# Designing a minibinder against a MaoC-like domain-containing protein, mutation by mutation

The target is a MaoC-like domain-containing protein from Pseudomonadota.

Target sequence: MADFYLKVGDEVSLDREVTEQAVNTFADLSGDHSPNHVDEGEMAGSTYKGRIAHGAMLVAYMSACSTEIVERVPNVRATETPVSLGYDGIRYIKPVYIGDRLRLRYAVKEVDADRRRTRSAITITNQTGDLVCVGEHILKWVS

Starting minibinder: QRYDYLEEAKKFTKEDFEELKEIFAEYLKENGYNAKSFEENSADFSPEDLVIYFRILGMDSDLEAFFEKRKARQQ

The predicted pose of the binder on its target:
């Protein structure tokens, strides 16, 4: 019986601390210098009471999760290359602040061996157990 | 038969939206998430967002049951 690289229920967790350096680096990398992310004075006076991380930076962390789960599979790149096809349903539920400690959970929810794809559910929680972000990731093996 | 939950979510009454939020908050509590934090932030969420949360977390059966109950109330 031929198995696929991953199966439903396979999962990885990844921990990330949201540092000032990470946010500043992402602002420079992306070109997204919104005051929300870079202006400490303005944000101290806002409803948020501090600078917040880019939502897109959380998606970058999701990308790292997909690499982690793939790296667990022996010979995963021997005949095919796993590539990201995209993300669905990304929602930022709660602001993420500098100093937050995040846990990302990436769990395979669907395997389509004929189309050479997996679909995985992603959740991100912070240090107090708050759900801050959700999404889905589609991974495809190409040859 | 696929039911278009996102289009139906646009038609939610306030009571529909609150009921679905309660179902989600109970799931969060049962699975070790901070349900109180979710409830405090939920005023800004759309009904469509909530449907998306259900789908991502694998709560399709709860979502289906909710919509069947709602449909029965509208006869």
């Amino acid at each position: 019986m031929a198995d696929f690289y991953l199966k439903v229920g396979d999962e990885v967790s990844l921990d990330r601390e949201v540092t000032e350096q990470a946010v500043n680096t992402f602002a420079d990398l992306s070109g997204d210098h919104s005051p929300n992310h870079v202006d400490e004075g303005e944000m101290a006076g806002s409803t948020y009471k501090g600078r917040i991380a880019h939502g897109a930076m959380l998606v970058a962390y999701m990308s790292a999760c997909s690499t982690e789960i793939v790296e667990r599979v022996p010979n995963v790149r021997a005949t095919e290359t796993p590539v990201s096809l995209g993300y669905d349903g990304i929602r930022y539920i709660k602001p993420v602040y500098i100093g937050d400690r995040l846990r990302l959970r990436y769990a395979v929810k669907e395997v389509d061996a004929d189309r050479r794809r997996t679909r995985s559910a992603i959740t991100i929680t912070n240090q107090t157990g708050d759900l801050v972000c959700v999404g889905e990731h589609i991974l495809k093996w190409v040859s | 038969q696929r039911y278009d939950y996102l289009e139906e979510a646009k038609k939610f009454t306030k009571e529909d939206f609150e009921e679905l939020k309660e179902i989600f908050a109970e799931y969060l509590k049962e699975n070790g998430y901070n349900a109180k934090s979710f409830e405090e932030n939920s005023a800004d969420f759309s009904p469509e967002d909530l449907v998306i949360y259900f789908r991502i977390l694998g709560m399709d059966s709860d979502l289906e049951a909710f919509f069947e109950k709602r449909k029965a109330r509208q006869q």

Every structure and every binding outcome described here was computed; none was measured in a laboratory.

## R55W and I56R

This design put R55W and I56R into helix 4 of the binder, and its predicted affinity fell. In the parent sequence, Ile56 lay against Val134, Gly135 and Glu136 of the target, while Arg55 hydrogen-bonded to the target's Lys109 through its backbone, not its side chain. The model gave no reliable placement for either new residue. A plausible reason for the drop is that I56R put a charged side chain where a greasy one had sat beside Val134, but the two mutations were not separated. The parent sequence stayed as it was.

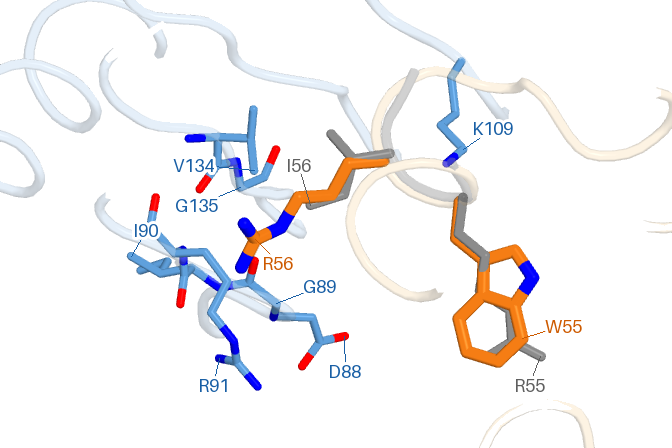
Close-up of I56R and R55W laid onto the earlier design's pose, with the old side chains in gray, the new ones in orange and target residues including Lys109, Val134 and Gly135 in blue. Throughout, dashed lines are the polar contacts of just the one model drawn; the discussion ignores those that don't recur across predictions.

## L28R and Y33L

With L28R in helix 2 and Y33L in the following loop, the design came out far behind the parent sequence in the prediction. Tyr33 had rested on the target's Thr125 and Leu131, and Leu28 had only grazed Leu131. Neither replacement could be placed with confidence. L28R brought a charge towards greasy Leu131 and Y33L removed an aromatic ring, and either could have hurt. The pair does not show which mattered more, and the parent sequence was kept.

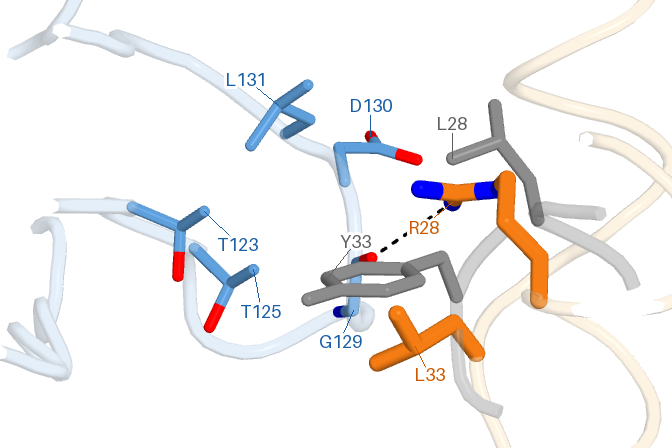
Close-up of Y33L and L28R, with target residues including Thr125, Asp130 and Leu131.

## L28F, N34T, S37L and I52H

This design combined L28F in helix 2, N34T in a loop, S37L in helix 3 and I52H in helix 4, and it was expected to be a much weaker binder. Three of these positions had clear roles in the parent sequence. Asn34 shared a backbone-to-backbone hydrogen bond with Gly129 of the target and also hydrogen-bonded to Asp130. Ser37 hydrogen-bonded to Lys94 and Asp130, and Ile52 sat on Gly89 and Arg91. Leu28 had only a marginal contact with Leu131. The new side chains had no dependable pose. S37L probably did not help, since it set a greasy side chain beside two charged residues, but the loss belongs to all four mutations together. The parent sequence did not change.

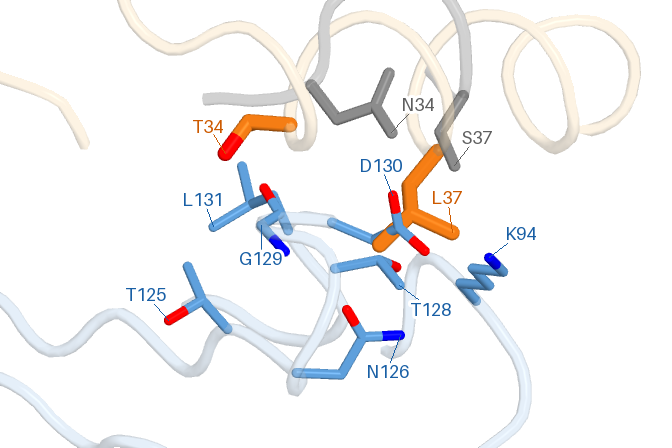
Close-up of N34T and S37L laid onto the earlier design's pose, with target residues including Lys94, Gly129 and Asp130.

## I52V

I52V was made alone in helix 4, and predicted affinity fell. Here the contacts say little: Val52 still rested on the target's Gly89 and Arg91, just as Ile52 had. Valine is one carbon smaller than isoleucine, so it may simply have filled the space less well. The parent sequence kept Ile52.

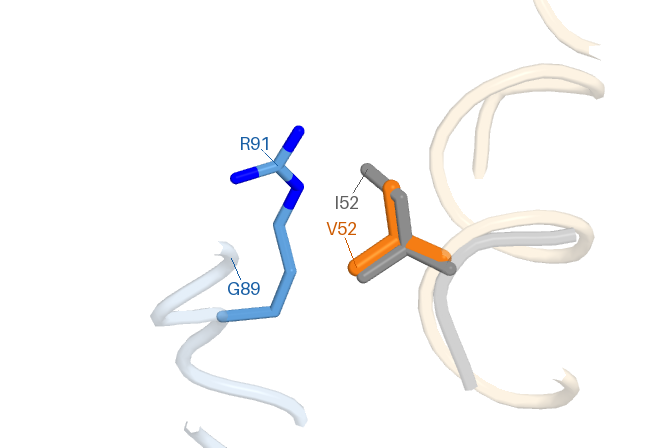
Close-up of I52V beside the target's Gly89 and Arg91.

## S37M and I56L

S37M in helix 3 and I56L in helix 4 were tried together, and the result was far behind the parent sequence in the prediction. Ser37 had been hydrogen-bonded to the target's Lys94 and Asp130, and Ile56 had covered Val134, Gly135 and Glu136. The modelled position of both replacements was too uncertain to read. I56L kept the size and greasiness of the original and changed only its shape, whereas S37M replaced a small polar group with a longer, greasy one next to charged residues. That makes S37M the easier mutation to blame, though no design tested it alone. The parent sequence was retained.

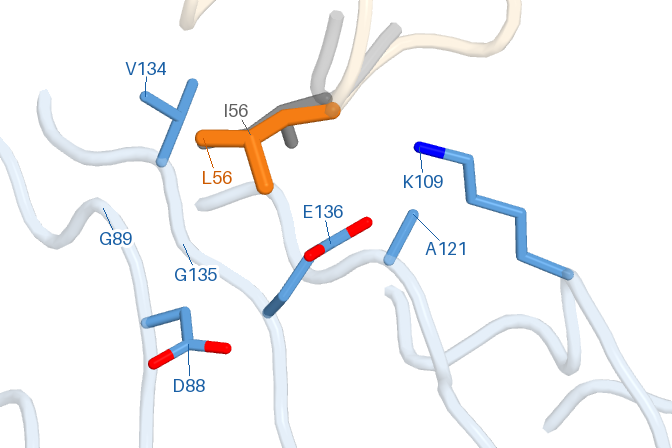
Close-up of I56L, with target residues including Val134, Gly135 and Glu136.

## Y53K

Y53K, a single mutation in helix 4, gave a design expected to be a far weaker binder. Tyr53 had been in contact with Arg91, Ile93 and Val134 of the target. Lys53 had no trustworthy pose, but its chemistry suggests a reason: a positive charge was brought towards Arg91, which is also positive, and towards two greasy residues. Tyr53 therefore remained in the parent sequence.

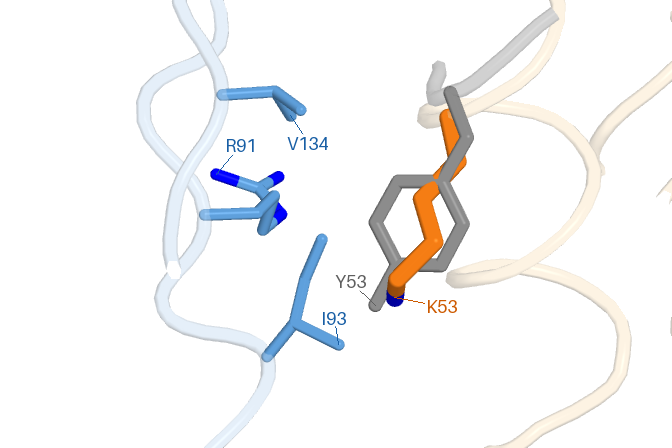
Close-up of Y53K, with the target's Arg91, Ile93 and Val134.

## Y53I

Y53I changed the same helix 4 position, and this time predicted affinity rose. Ile53 still touched the target's Arg91 and Ile93, but the contact with Val134 was no longer seen, and Ser37 lost its hydrogen bond to Asp130. The list of contacts thus got shorter while the prediction improved, so contacts alone do not explain the gain. One possibility is that a compact, greasy side chain suits the neighborhood of Ile93 better than a bulky ring. The design with Y53I became the new parent sequence.

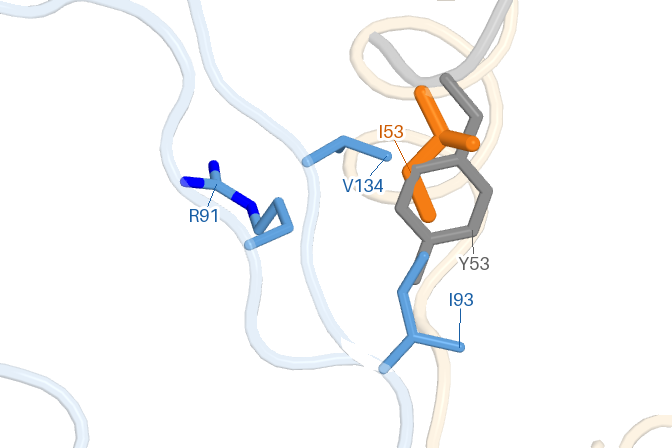
Close-up of Y53I, with the target's Arg91, Ile93 and Val134.

## D4E, F24A, N41Y and S61K

This design carried D4E in a loop near the start of the chain, F24A in helix 2, N41Y in helix 3 and S61K in helix 5. It came out far ahead of the parent sequence in the prediction. Of the four positions, only 41 gained a contact: Asn41 had touched nothing steadily, whereas Tyr41 lay against Ile93, Lys94 and Pro95 of the target. Phe24 had just brushed Leu131, and Ala24 did not reach the target. Positions 4 and 61 had no steady contact before or after. Elsewhere, the unchanged Arg2 formed a salt bridge with Glu110, although it also came near the positive Lys109 and Arg119, and Ile52 lost its contact with Arg91. The new aromatic surface at Tyr41 is a reasonable explanation, but the gain belongs to the set. All four mutations were carried into the new parent sequence.

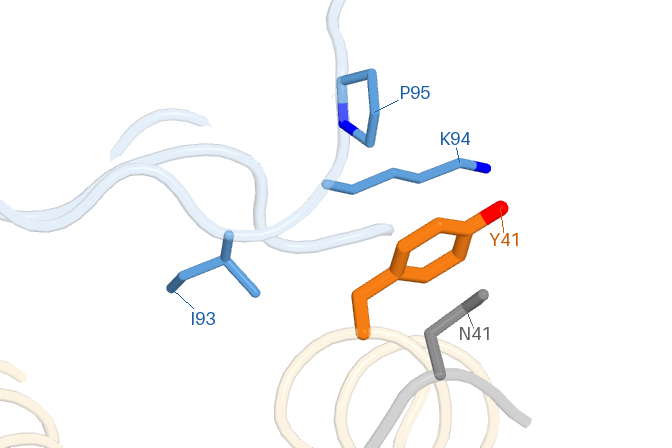
Close-up of N41Y beside the target's Ile93, Lys94 and Pro95.

## Y33F

Y33F, made alone in the loop before helix 3, left predicted affinity about the same. Phe33 touched Thr125 and Leu131 of the target, as Tyr33 had. The two side chains differ only by a hydroxyl group, so that group probably contributes little here, while the ring they share keeps the contact. With no clear gain, the parent sequence kept Tyr33.

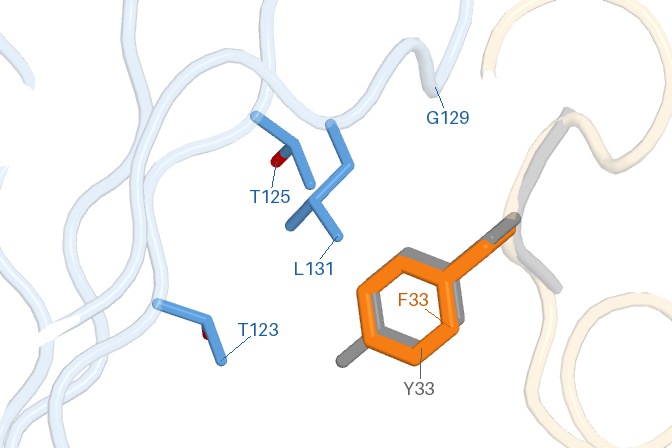
Close-up of Y33F, with target residues including Thr125, Gly129 and Leu131.

## R2K and L6E

R2K, close to the start of the binder, was paired with L6E in helix 1, and the design came out roughly level with the parent sequence in the prediction. Arg2 had formed salt bridges with Glu110 and Glu136 of the target while lying close to the positive Lys109 and Arg119. Lys2 kept only the unfavorable closeness to Arg119. Position 6 had no steady contact with either residue. The lost salt bridges seem to have cost little, perhaps because Arg2 had positive neighbors as well as negative ones. The parent sequence went forward unchanged.

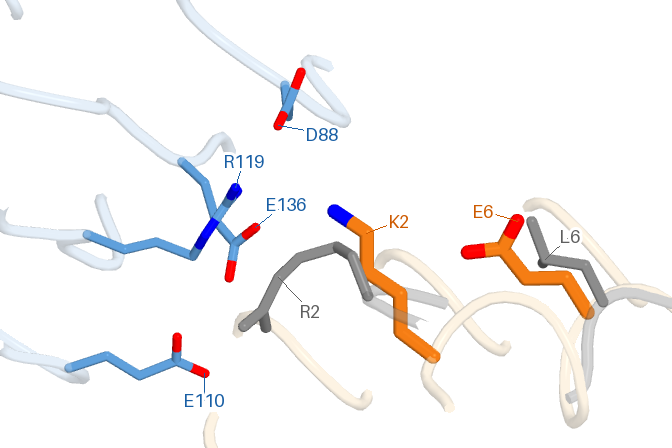
Close-up of R2K and L6E, with the target's Asp88, Glu110, Arg119 and Glu136.

## Y41L

Y41L, a single mutation in helix 3, made the design a far weaker binder by prediction. Leu41 still reached Ile93 and Lys94 of the target but no longer touched Pro95, and the neighboring Phe38 lost its contact with Leu131. Ser37 regained its hydrogen bond to Asp130, which did not make up the difference. The likely reason is the loss of the broad aromatic ring, since leucine is greasy too but smaller. Tyr41 stayed in the parent sequence.

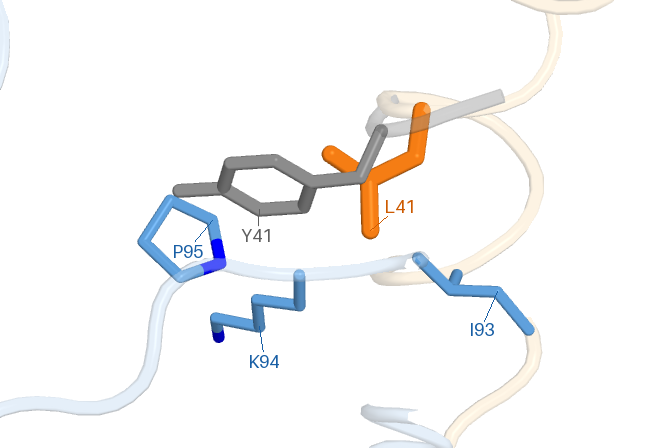
Close-up of Y41L beside the target's Ile93, Lys94 and Pro95.

## Y33K, F45Y, R55Y and L57F

Y33K and F45Y, both in loops, were combined with R55Y and L57F in helix 4, and predicted affinity fell a long way. In the parent sequence, Tyr33 covered Thr125 and Leu131 of the target, Phe45 sat on Ile93, Leu57 touched Leu131, and the backbone of Arg55 hydrogen-bonded to Lys109. None of the four new side chains could be positioned reliably. Y33K is the most drastic change chemically, exchanging a ring for a charge beside Leu131, but the design cannot show how much each mutation cost. The parent sequence stood.

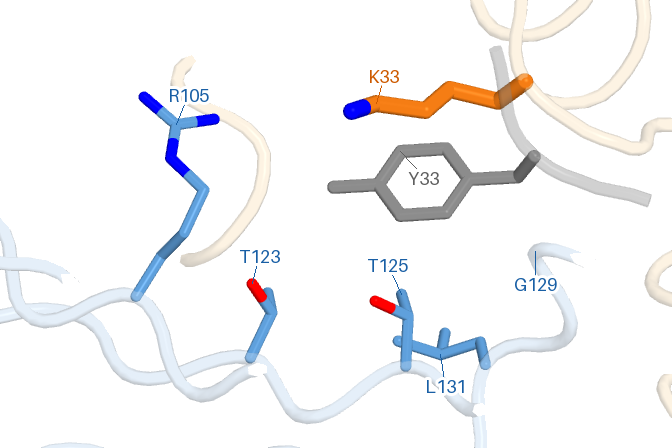
Close-up of Y33K, with target residues including Thr125, Gly129 and Leu131.

## G32N and I53F

G32N in the loop before helix 3 and I53F in helix 4 together produced a design expected to bind far more weakly. Gly32 had made only slight contact with the target's Gly129, while Ile53 rested on Arg91, Ile93 and Val134. The model could not settle either replacement. Phenylalanine is greasy like isoleucine but bulkier, so size may have been the trouble at position 53, although G32N could equally have contributed. Both original residues were kept in the parent sequence.

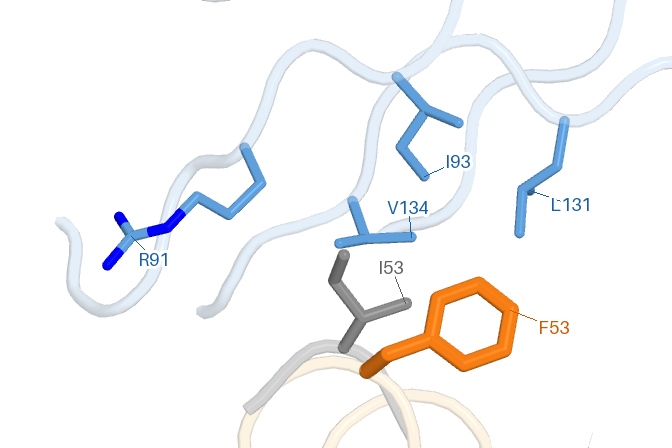
Close-up of I53F, with the target's Arg91, Ile93, Leu131 and Val134.

## Y5R and D62E

Y5R, in the loop near the start of the binder, and D62E, in helix 5, came as a pair, and the design moved ahead of the parent sequence in the prediction. Neither position held a steady contact with the target before or after. What changed was nearby: the unmutated Tyr3 now lay against Gly89 and Glu136. Y5R may have influenced Tyr3, which is close to it in the chain, but the contacts do not establish this. Both mutations entered the new parent sequence.

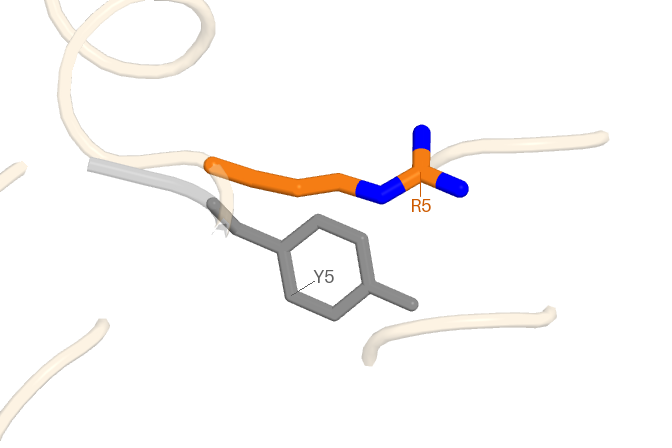
Close-up of Y5R, with no target residue near enough to be drawn.

## N34Q and I52A

N34Q in the loop and I52A in helix 4 were made together, and the design fell far behind the parent sequence in the prediction. Gln34 kept the backbone-to-backbone hydrogen bond with Gly129 of the target, but its side chain now bonded to the backbone of Thr128 instead of to Asp130. Ala52 lost the contact Ile52 had made with Gly89, probably because it is too short. Tyr3 also let go of Gly89 and Glu136. New contacts from Ser37 to Asp130 and from Asp49 to Arg91 did not compensate. The shares of the two mutations remain unknown, and the parent sequence was not altered.

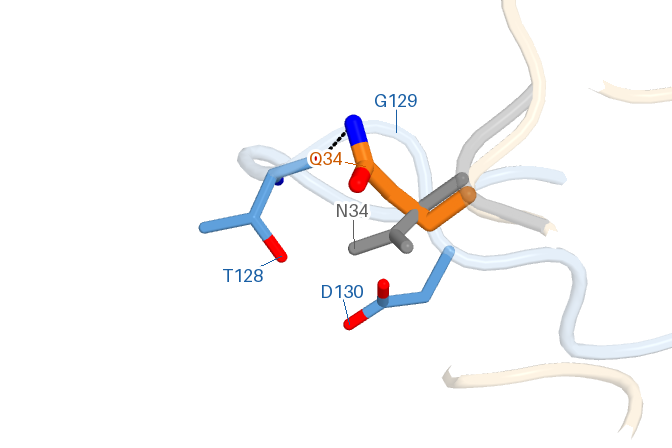
Close-up of N34Q, with the target's Thr128, Gly129 and Asp130.

## R2K and Y41F

R2K returned, this time with Y41F in helix 3, and predicted affinity fell. Phe41 still touched Ile93, Lys94 and Pro95 of the target, so losing the tyrosine's hydroxyl removed none of those contacts. Lys2 made no steady contact, where Arg2 had bridged to Glu110 and Glu136, and Tyr3 again came away from Gly89 and Glu136. The weakening may lie at this end of the binder, but the missing hydroxyl cannot be ruled out. The parent sequence remained the one carrying Y5R and D62E.

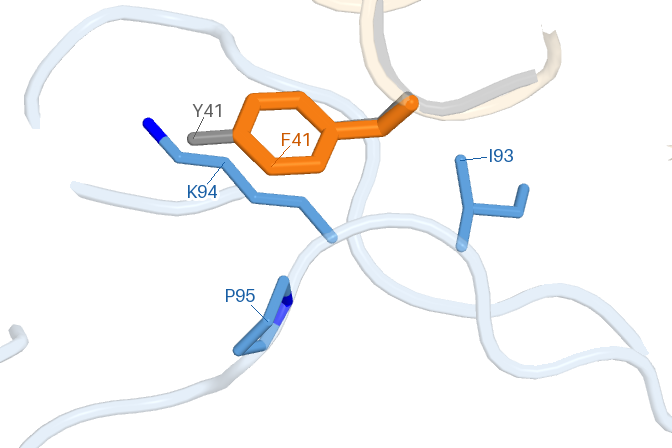
Close-up of Y41F beside the target's Ile93, Lys94 and Pro95.

## The final sequence

The best design overall was therefore the one that accumulated Y53I, then D4E, F24A, N41Y and S61K, then Y5R and D62E. It was predicted to be a far stronger binder than the starting minibinder.

Final minibinder: QRYERLEEAKKFTKEDFEELKEIAAEYLKENGYNAKSFEEYSADFSPEDLVIIFRILGMDKELEAFFEKRKARQQ

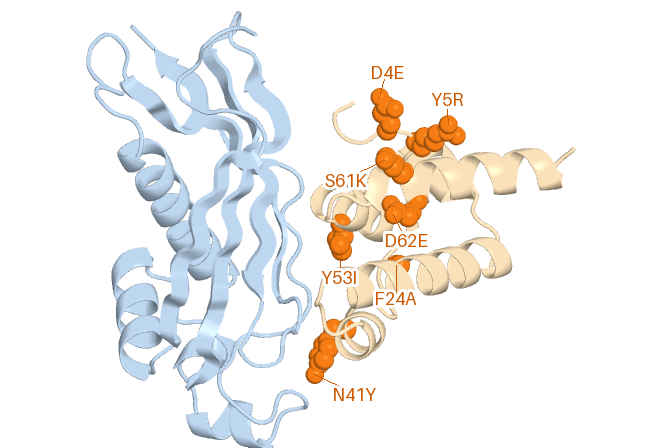
The whole final complex, with the target in pale blue, the binder in pale orange and the side chains that differ from the start shown as orange spheres.

## What this target wants from a binder

The predictions favor a mostly greasy helix 4 on the binder. Position 52 favored isoleucine: valine alone was worse, and histidine and alanine appeared only in designs that fell far behind. Position 53, facing Arg91, Ile93 and Val134 of the target, favored a compact greasy residue. Isoleucine beat tyrosine, lysine was much worse, and phenylalanine failed alongside another mutation. Isoleucine also looks best at 56, though arginine and leucine were tried there only in combinations.

Near Ile93, Lys94 and Pro95 of the target, position 41 favored a tyrosine. Leucine was far worse, while phenylalanine was tested only together with R2K. Position 33 needs an aromatic ring over Thr125 and Leu131, and tyrosine and phenylalanine served about equally.

Beside Asp130, the predictions favor keeping Asn34 and the small, polar Ser37, although every alternative there came with other mutations. Asp49, which formed a salt bridge with the target's Arg91, was never varied. Near the start of the binder, Arg2 and Tyr3 reached Glu136, but how much they matter is less certain.

What to avoid is a positive charge facing Arg91, greasy replacements for Ser37, and trimming the side chains at 41 and 52. Contact counting alone is a poor guide, since Y53I improved the prediction with fewer contacts and I52V weakened it with the same ones.